The starting design was an 88-residue minibinder that lay with its first and third helices against the target, a nuclear transport factor 2 family protein from Alphaproteobacteria. All structures and binding outcomes here were computed, not measured.

Target: MPDNTVAENVRAAVQFYLDALYFGDVEGFRAVFHPRAQLYSATDGKLVNLNVNAYLDLVANRPSPQEKGDERQDEILALSVASPTTAHARVRDVYLPKRFIDDLTFVLVDGKWQIVSKVWHFDL

Starting binder: NIFEDLAAYYQILLDMIESSDMSPEEKARLTALVHRLQALLRELREAQAEIDRRGPGDPAARARFAALEREDRRFKREFYKENGDWFA

A model of the two together, with the target as the first chain:
Amino acid sequence: MPDNTVAENVRAAVQFYLDALYFGDVEGFRAVFHPRAQLYSATDGKLVNLNVNAYLDLVANRPSPQEKGDERQDEILALSVASPTTAHARVRDVYLPKRFIDDLTFVLVDGKWQIVSKVWHFDL
Amino acid sequence: NIFEDLAAYYQILLDMIESSDMSPEEKARLTALVHRLQALLRELREAQAEIDRRGPGDPAARARFAALEREDRRFKREFYKENGDWFA
């Protein structure tokens, strides 16, 4: 099987994640995140940690970027398929005025590429 | 399980507030808001337990849960709109 097909599948999962973020699509996030995924940041030097349920609650209860009228400014900066079951993506996205870099780690579980880790930093 | 996950997250918020460089006045304000989130979560957990005891079709228990959900959602939208950038 060509390596291009696997990379295309991971890229599709990353694009699905970016769409879910822009539209505040809770069910989309539930589909692309593994239920045991963990989300971390230390933008101000202190560790923040969310699991998926807490993150989805945040998404459900804030205005989405689309609802806020944010111009969509997301981009896949890097994508690497390191093994048959592991992949990594770095993306840019926005929740204005915050501009994010997200590092996403994917695993292939039951034929499905799912995020198991999101680590983010934002600038104003 | 959502009740446990949110309870854990709300405790993280309290820890972050306490360790932050904010003024004591801002710490007190945000702490009070997180305590309200915790209280709503406790009420929702109790309302779910009542549904479990009475049966999933009990209209009064479901109406109580729905009313608490609406109050919780309304409070959270204001909370995250005003303060979400600080926490996430």
């Amino acid at each position: 099987m060509p390596d291009n097909t696997v990379a295309e599948n991971v890229r599709a999962a990353v694009q699905f994640y970016l769409d879910a973020l822009y539209f505040g699509d809770v069910e989309g996030f539930r589909a692309v995140f593994h239920p045991r995924a963990q989300l971390y940041s230390a933008t101000d030097g202190k560790l923040v940690n969310l699991n998926v349920n807490a993150y989805l609650d945040l998404v459900a209860n804030r205005p989405s970027p689309q609802e806020k009228g944010d111009e969509r400014q997301d981009e896949i900066l890097a994508l690497s398929v390191a093994s048959p079951t592991t992949a990594h993506a770095r993306v840019r996205d926005v929740y204005l005025p915050k501009r994010f870099i997200d590092d996403l780690t994917f695993v292939l579980v039951d034929g499905k590429w799912q995020i198991v880790s999101k680590v983010w930093h934002f600038d104003l | 399980n959502i009740f446990e996950d949110l309870a854990a997250y709300y405790q993280i918020l309290l820890d972050m507030i306490e360790s932050s460089d904010m003024s004591p006045e801002e710490k007190a304000r945000l702490t009070a808001l997180v305590h309200r989130l915790q209280a709503l979560l406790r009420e929702l957990r109790e309302a779910q337990a009542e549904i479990d005891r009475r049966g999933p079709g009990d209209p009064a228990a479901r109406a109580r849960f729905a009313a608490l959900e609406r109050e919780d959602r309304r409070f959270k939208r204001e909370f995250y709109k005003e303060n979400g950038d600080w926490f996430a």

On the binder's first helix, Ile2, Asp5, Leu6, Tyr9 and Met16 lined the target's stretch from Val48 to Asp57. On its third, Lys76 and Arg77 formed salt bridges with the target's Asp57 and Glu67, Tyr80 rested against Leu58, Asn61 and Arg62, and Asp85 met Lys98. Each variant edited the reference, the best binder so far, and was compared with it.

With leucine 6 to glutamate and lysine 76 to glutamine, the variant was predicted to fall far behind the reference. No reliable pose emerged. Both original residues had touched the target's Asp57, so removing a positive partner while adding a negative neighbour plausibly hurt.

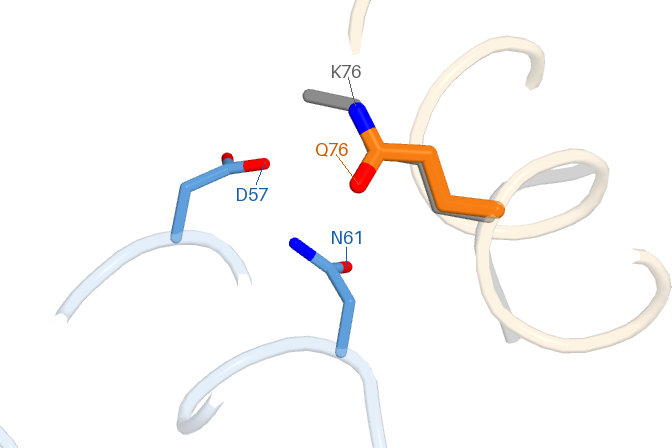
Lysine 76 to glutamine, overlaid on the reference pose near Asp57 and Asn61, with the old side chain gray, the new one orange and target residues blue. These views use one predicted model apiece and draw its polar contacts as dashes; some don't hold up in repeat predictions, and the text doesn't count them.

Given aspartate 5 to leucine and lysine 76 to histidine, the modelled complex was far less stable, with no trustworthy pose. Leucine could not replace Asp5's hydrogen bonds to the target's Asn51 and Asn53, and histidine, shorter and mostly neutral, was probably a poor salt-bridge partner.

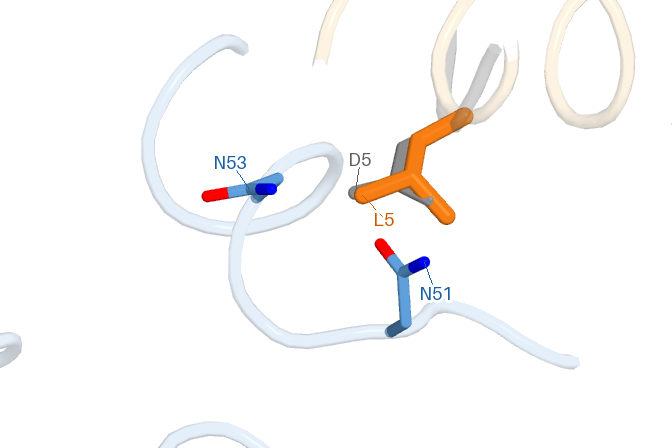
Aspartate 5 to leucine, overlaid on the reference pose near the target's Asn51 and Asn53.

For arginine 77 to valine with tyrosine 80 to glutamine, predicted affinity was much lower. The binder could not be placed with confidence. The edits removed the charge facing the target's Glu67 and the ring covering Leu58, Asn61 and Arg62, and either loss could have mattered.

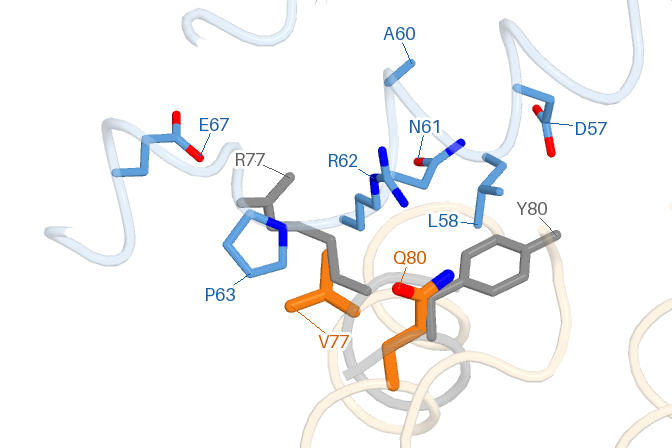
Arginine 77 to valine and tyrosine 80 to glutamine, overlaid on the reference pose near the target's Leu58, Asn61, Arg62 and Glu67.

After arginine 77 to aspartate and aspartate 85 to tryptophan, expected affinity decreased. Asp77 lost the bridge to the target's Glu67 and only grazed Asn61, while Trp85 scarcely reached Lys98. New packing by the binder's Ile12 and Phe87 apparently did not compensate.

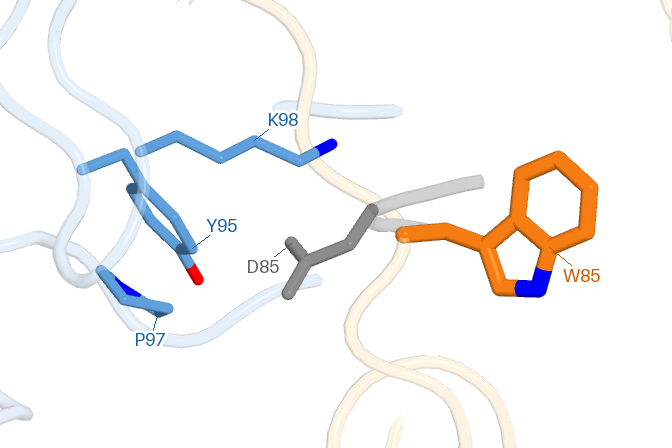
Aspartate 85 to tryptophan beside the target's Tyr95, Pro97 and Lys98.

The binder was altered by aspartate 5 to threonine and aspartate 85 to asparagine, and its predicted grip loosened greatly. No dependable pose was found. Both replacements were polar but neutral, so polarity alone seemed insufficient at one or both sites.

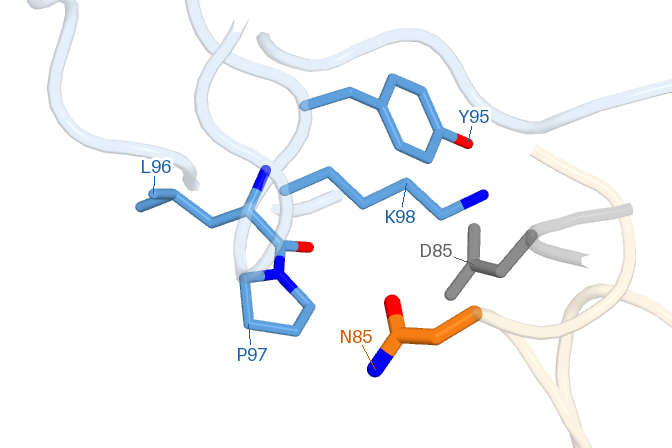
Aspartate 85 to asparagine near the target's Tyr95, Pro97 and Lys98.

The variant with arginine 73 to serine and alanine 88 to proline was a stronger predicted binder than the reference. Arg73 had only brushed the target's Asn61, whereas the small serine hydrogen-bonded to it. At the binder's tail, proline turned alanine's glancing contacts into packing against the target's Val48 and Trp120, a surface suited to a nonpolar ring. Either edit may have helped, and both were carried into the new reference.

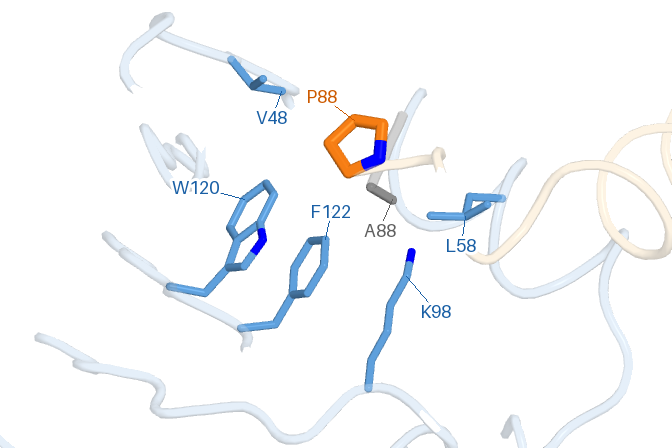
Alanine 88 to proline among the target's Val48, Leu58 and Trp120.

With aspartate 5 to alanine and serine 73 to alanine, the reference remained the better predicted binder. The methyl side chains gave up the hydrogen bonds to the target's Asn51, Asn53 and Asn61. The binder's Arg77 regained its bridge to Glu67, apparently without making up the loss.

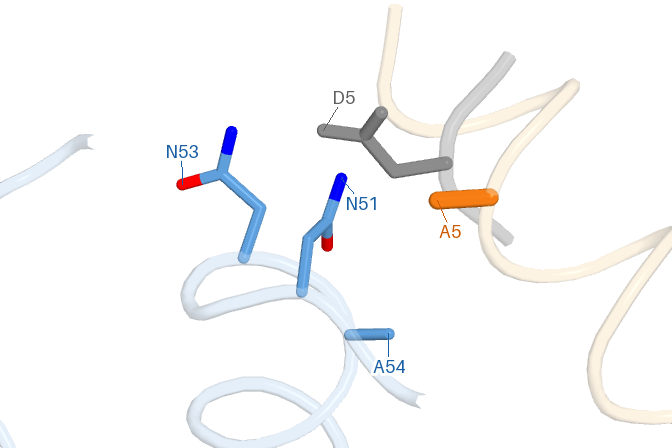
Aspartate 5 to alanine beside the target's Asn51, Asn53 and Ala54.

Once the binder acquired leucine 6 to valine and phenylalanine 87 to alanine, the computed complex was less stable. The shorter Val6 left the target's Ala54 and hardly reached Asp57. The pose shifted, with Ala87's backbone bonding to the target's Arg62 instead of Lys98, and the binder's Asp5 losing hold of Asn53.

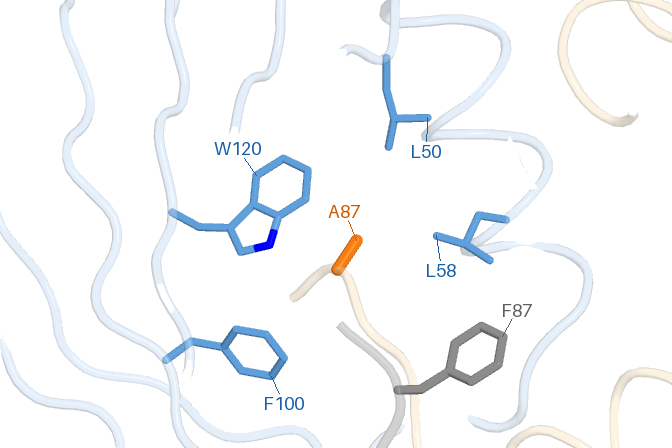
Phenylalanine 87 to alanine near the target's Leu50, Leu58, Phe100 and Trp120, with the old binder overlaid on the new pose.

Aspartate 5 to tyrosine with methionine 16 to tyrosine gave far lower predicted affinity. Tyr5 lay on the target's Ala54, and Tyr16 on Asp44, Val48 and Phe122, but the binder moved and lost the hydrogen bonds from positions 5 and 73. Added bulk seemed a poor trade for those bonds.

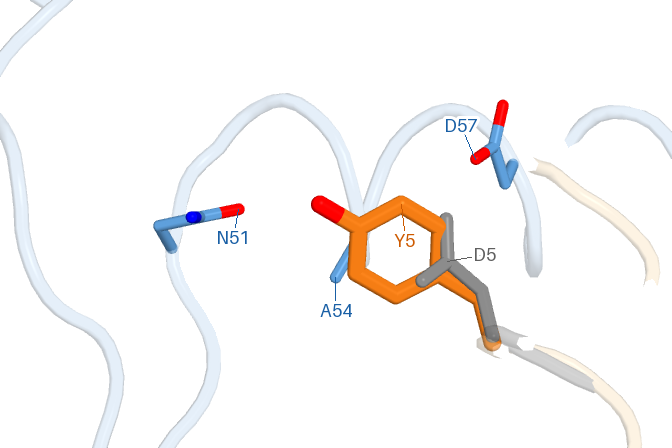
Aspartate 5 to tyrosine near the target's Asn51, Ala54 and Asp57, with the old binder overlaid on the new pose.

Following isoleucine 2 to leucine and lysine 76 to serine, predicted affinity dropped sharply. Neither new residue kept a consistent contact, so the packing on the target's Asn53 and the bridge to Asp57 disappeared. In the shifted pose, the binder's Tyr9 and Met16 also left Ala54 and Val48.

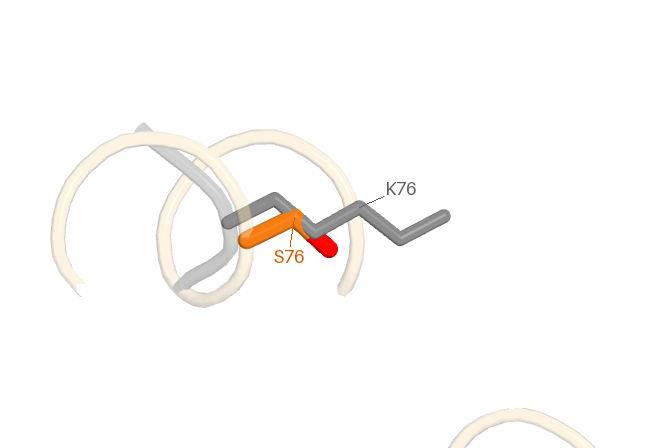
Lysine 76 to serine, with the old binder overlaid on the new pose and no target residue close enough to draw.

Aspartate 5 to leucine and aspartate 85 to serine left the modelled grip much looser. Ser85 touched the target's Pro97, as Asp85 did in this reference. Leu5 packed against Asn49, Leu50, Asn51 and Ala54 without hydrogen bonding, and the first helix slid off several earlier contacts. This suggested that Asp5 helped position the helix.

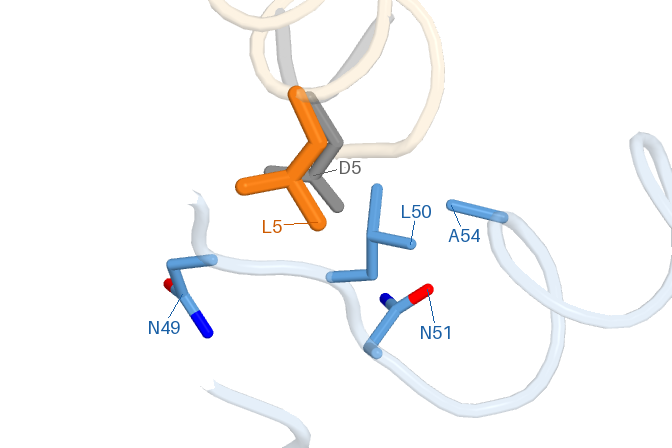
Aspartate 5 to leucine near the target's Asn49, Leu50, Asn51 and Ala54, with the old binder overlaid on the new pose.

Set against the reference, lysine 76 to tyrosine with aspartate 85 to glutamine made a far weaker predicted binder. Its pose was unresolved. Like the earlier replacements at position 76, tyrosine offered no dependable positive charge to the target's Asp57, a likely common cause.

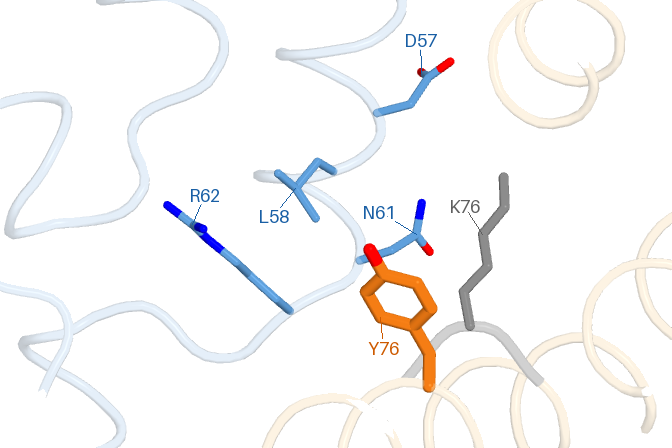
Lysine 76 to tyrosine near the target's Asp57, Leu58, Asn61 and Arg62.

With asparagine 1 to tyrosine and glycine 84 to glutamine, the reference was expected to bind better. Tyr1 lost only a faint contact with the target's Asn53, and Gln84 kept the backbone hydrogen bond to Lys98. The contacts did not explain the decline.

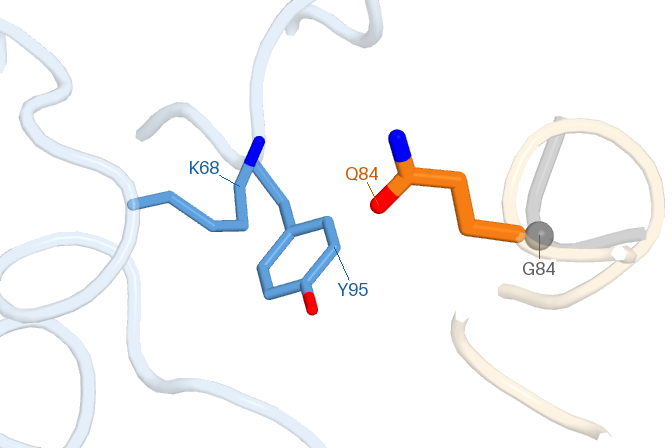
Glycine 84 to glutamine near the target's Lys68 and Tyr95.

Given tyrosine 9 to phenylalanine and isoleucine 12 to valine, the predicted complex was far more stable. Phe9 kept the packing on the target's Leu50 and Ala54 without a hydroxyl, which may have suited that nonpolar patch. The smaller Val12 merely skimmed Val48 and Asn49, where isoleucine had pressed on Asn49. The binder resettled, its Gly84 backbone bonding to the target's Arg62 instead of Lys98, and its Asp85 packing on Tyr95 and Lys98. Both edits were carried into the new reference.

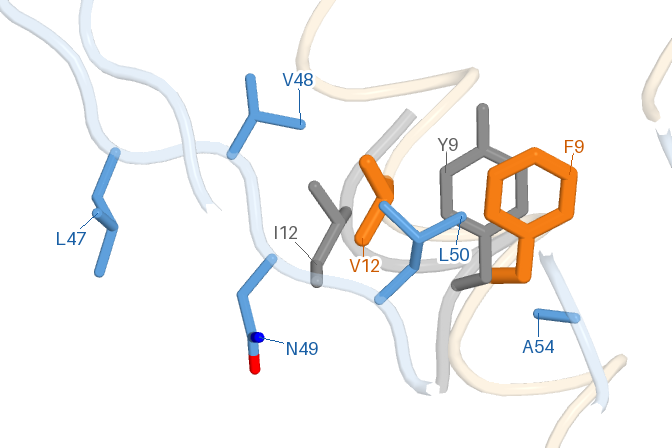
Tyrosine 9 to phenylalanine and isoleucine 12 to valine beside the target's Val48, Asn49, Leu50 and Ala54.

For serine 73 to lysine with aspartate 85 to glycine, predicted affinity was similar, and the reference stayed. Position 73 only brushed the target's Asn61 either way. Gly85 gave up a salt bridge, backbone hydrogen bond and packing with the target's Lys98, suggesting that these were dispensable in this pose.

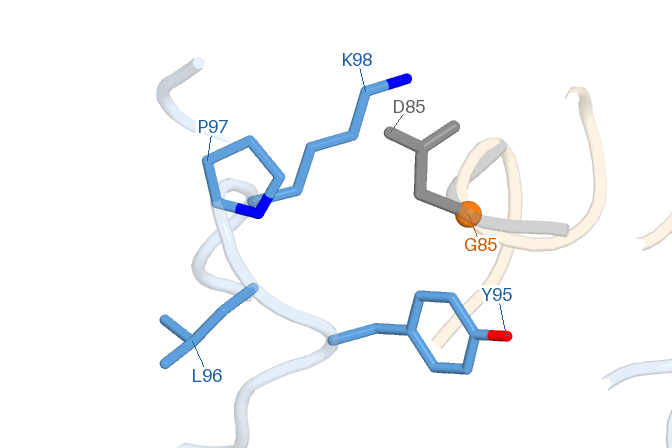
Aspartate 85 to glycine near the target's Tyr95, Pro97 and Lys98.

After leucine 6 to valine and valine 12 to isoleucine, expected affinity decreased. Val6 still met the target's Asp57, and Ile12 still skimmed Val48 and Asn49, so the local contacts explained little. Farther away, the binder's Phe87 lost its packing on Leu50.

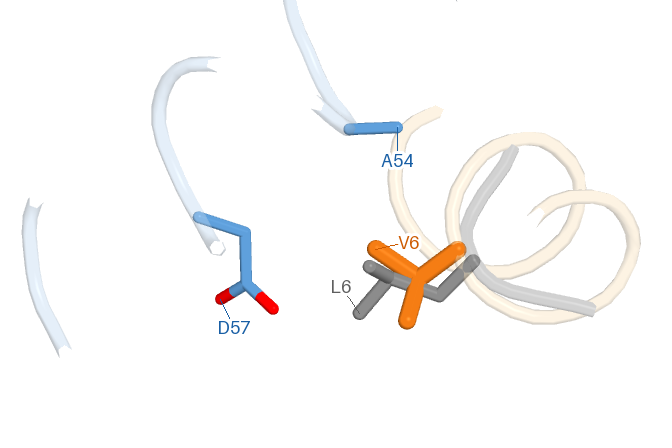
Leucine 6 to valine beside the target's Ala54 and Asp57.

The best design overall carried Phe9, Val12, Ser73 and Pro88. It was predicted to bind far better than the start, with a confidently modelled interface.

Best binder: NIFEDLAAFYQVLLDMIESSDMSPEEKARLTALVHRLQALLRELREAQAEIDRRGPGDPAARARFAALEREDSRFKREFYKENGDWFP

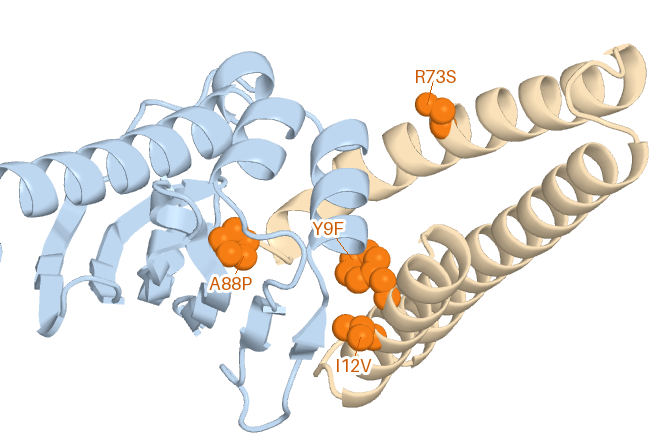
The whole final complex, with the target pale blue, the binder pale orange and side chains that differ from the start as orange spheres.

Edits always came in pairs, so preferences at single positions remained inferences. The predictions most consistently favored aspartate at binder position 5, hydrogen-bonding to the target's Asn51 and Asn53, and lysine at 76, pairing with Asp57. Every variant that replaced either fared worse.

Around those anchors, they favored nonpolar packing from the first helix: Ile2 on the target's Asn53, Leu6 on Asp57, Phe9 on Leu50 and Ala54, and Met16 on Val48, with a small valine at 12. Further along the binder, they favored rings: Tyr80 on the target's Leu58, Asn61 and Arg62, Phe87 on Leu50, Leu58 and Trp120, and Pro88 against Phe100 and Trp120. The backbone at binder positions 84, 87 and 88 also bonded to the target's Arg62, while positions 73 and 85 looked tolerant in the final pose. The predictions argued against removing either anchor's charge, shortening Leu6, or trading the hydrogen bonds at position 5 for bulk.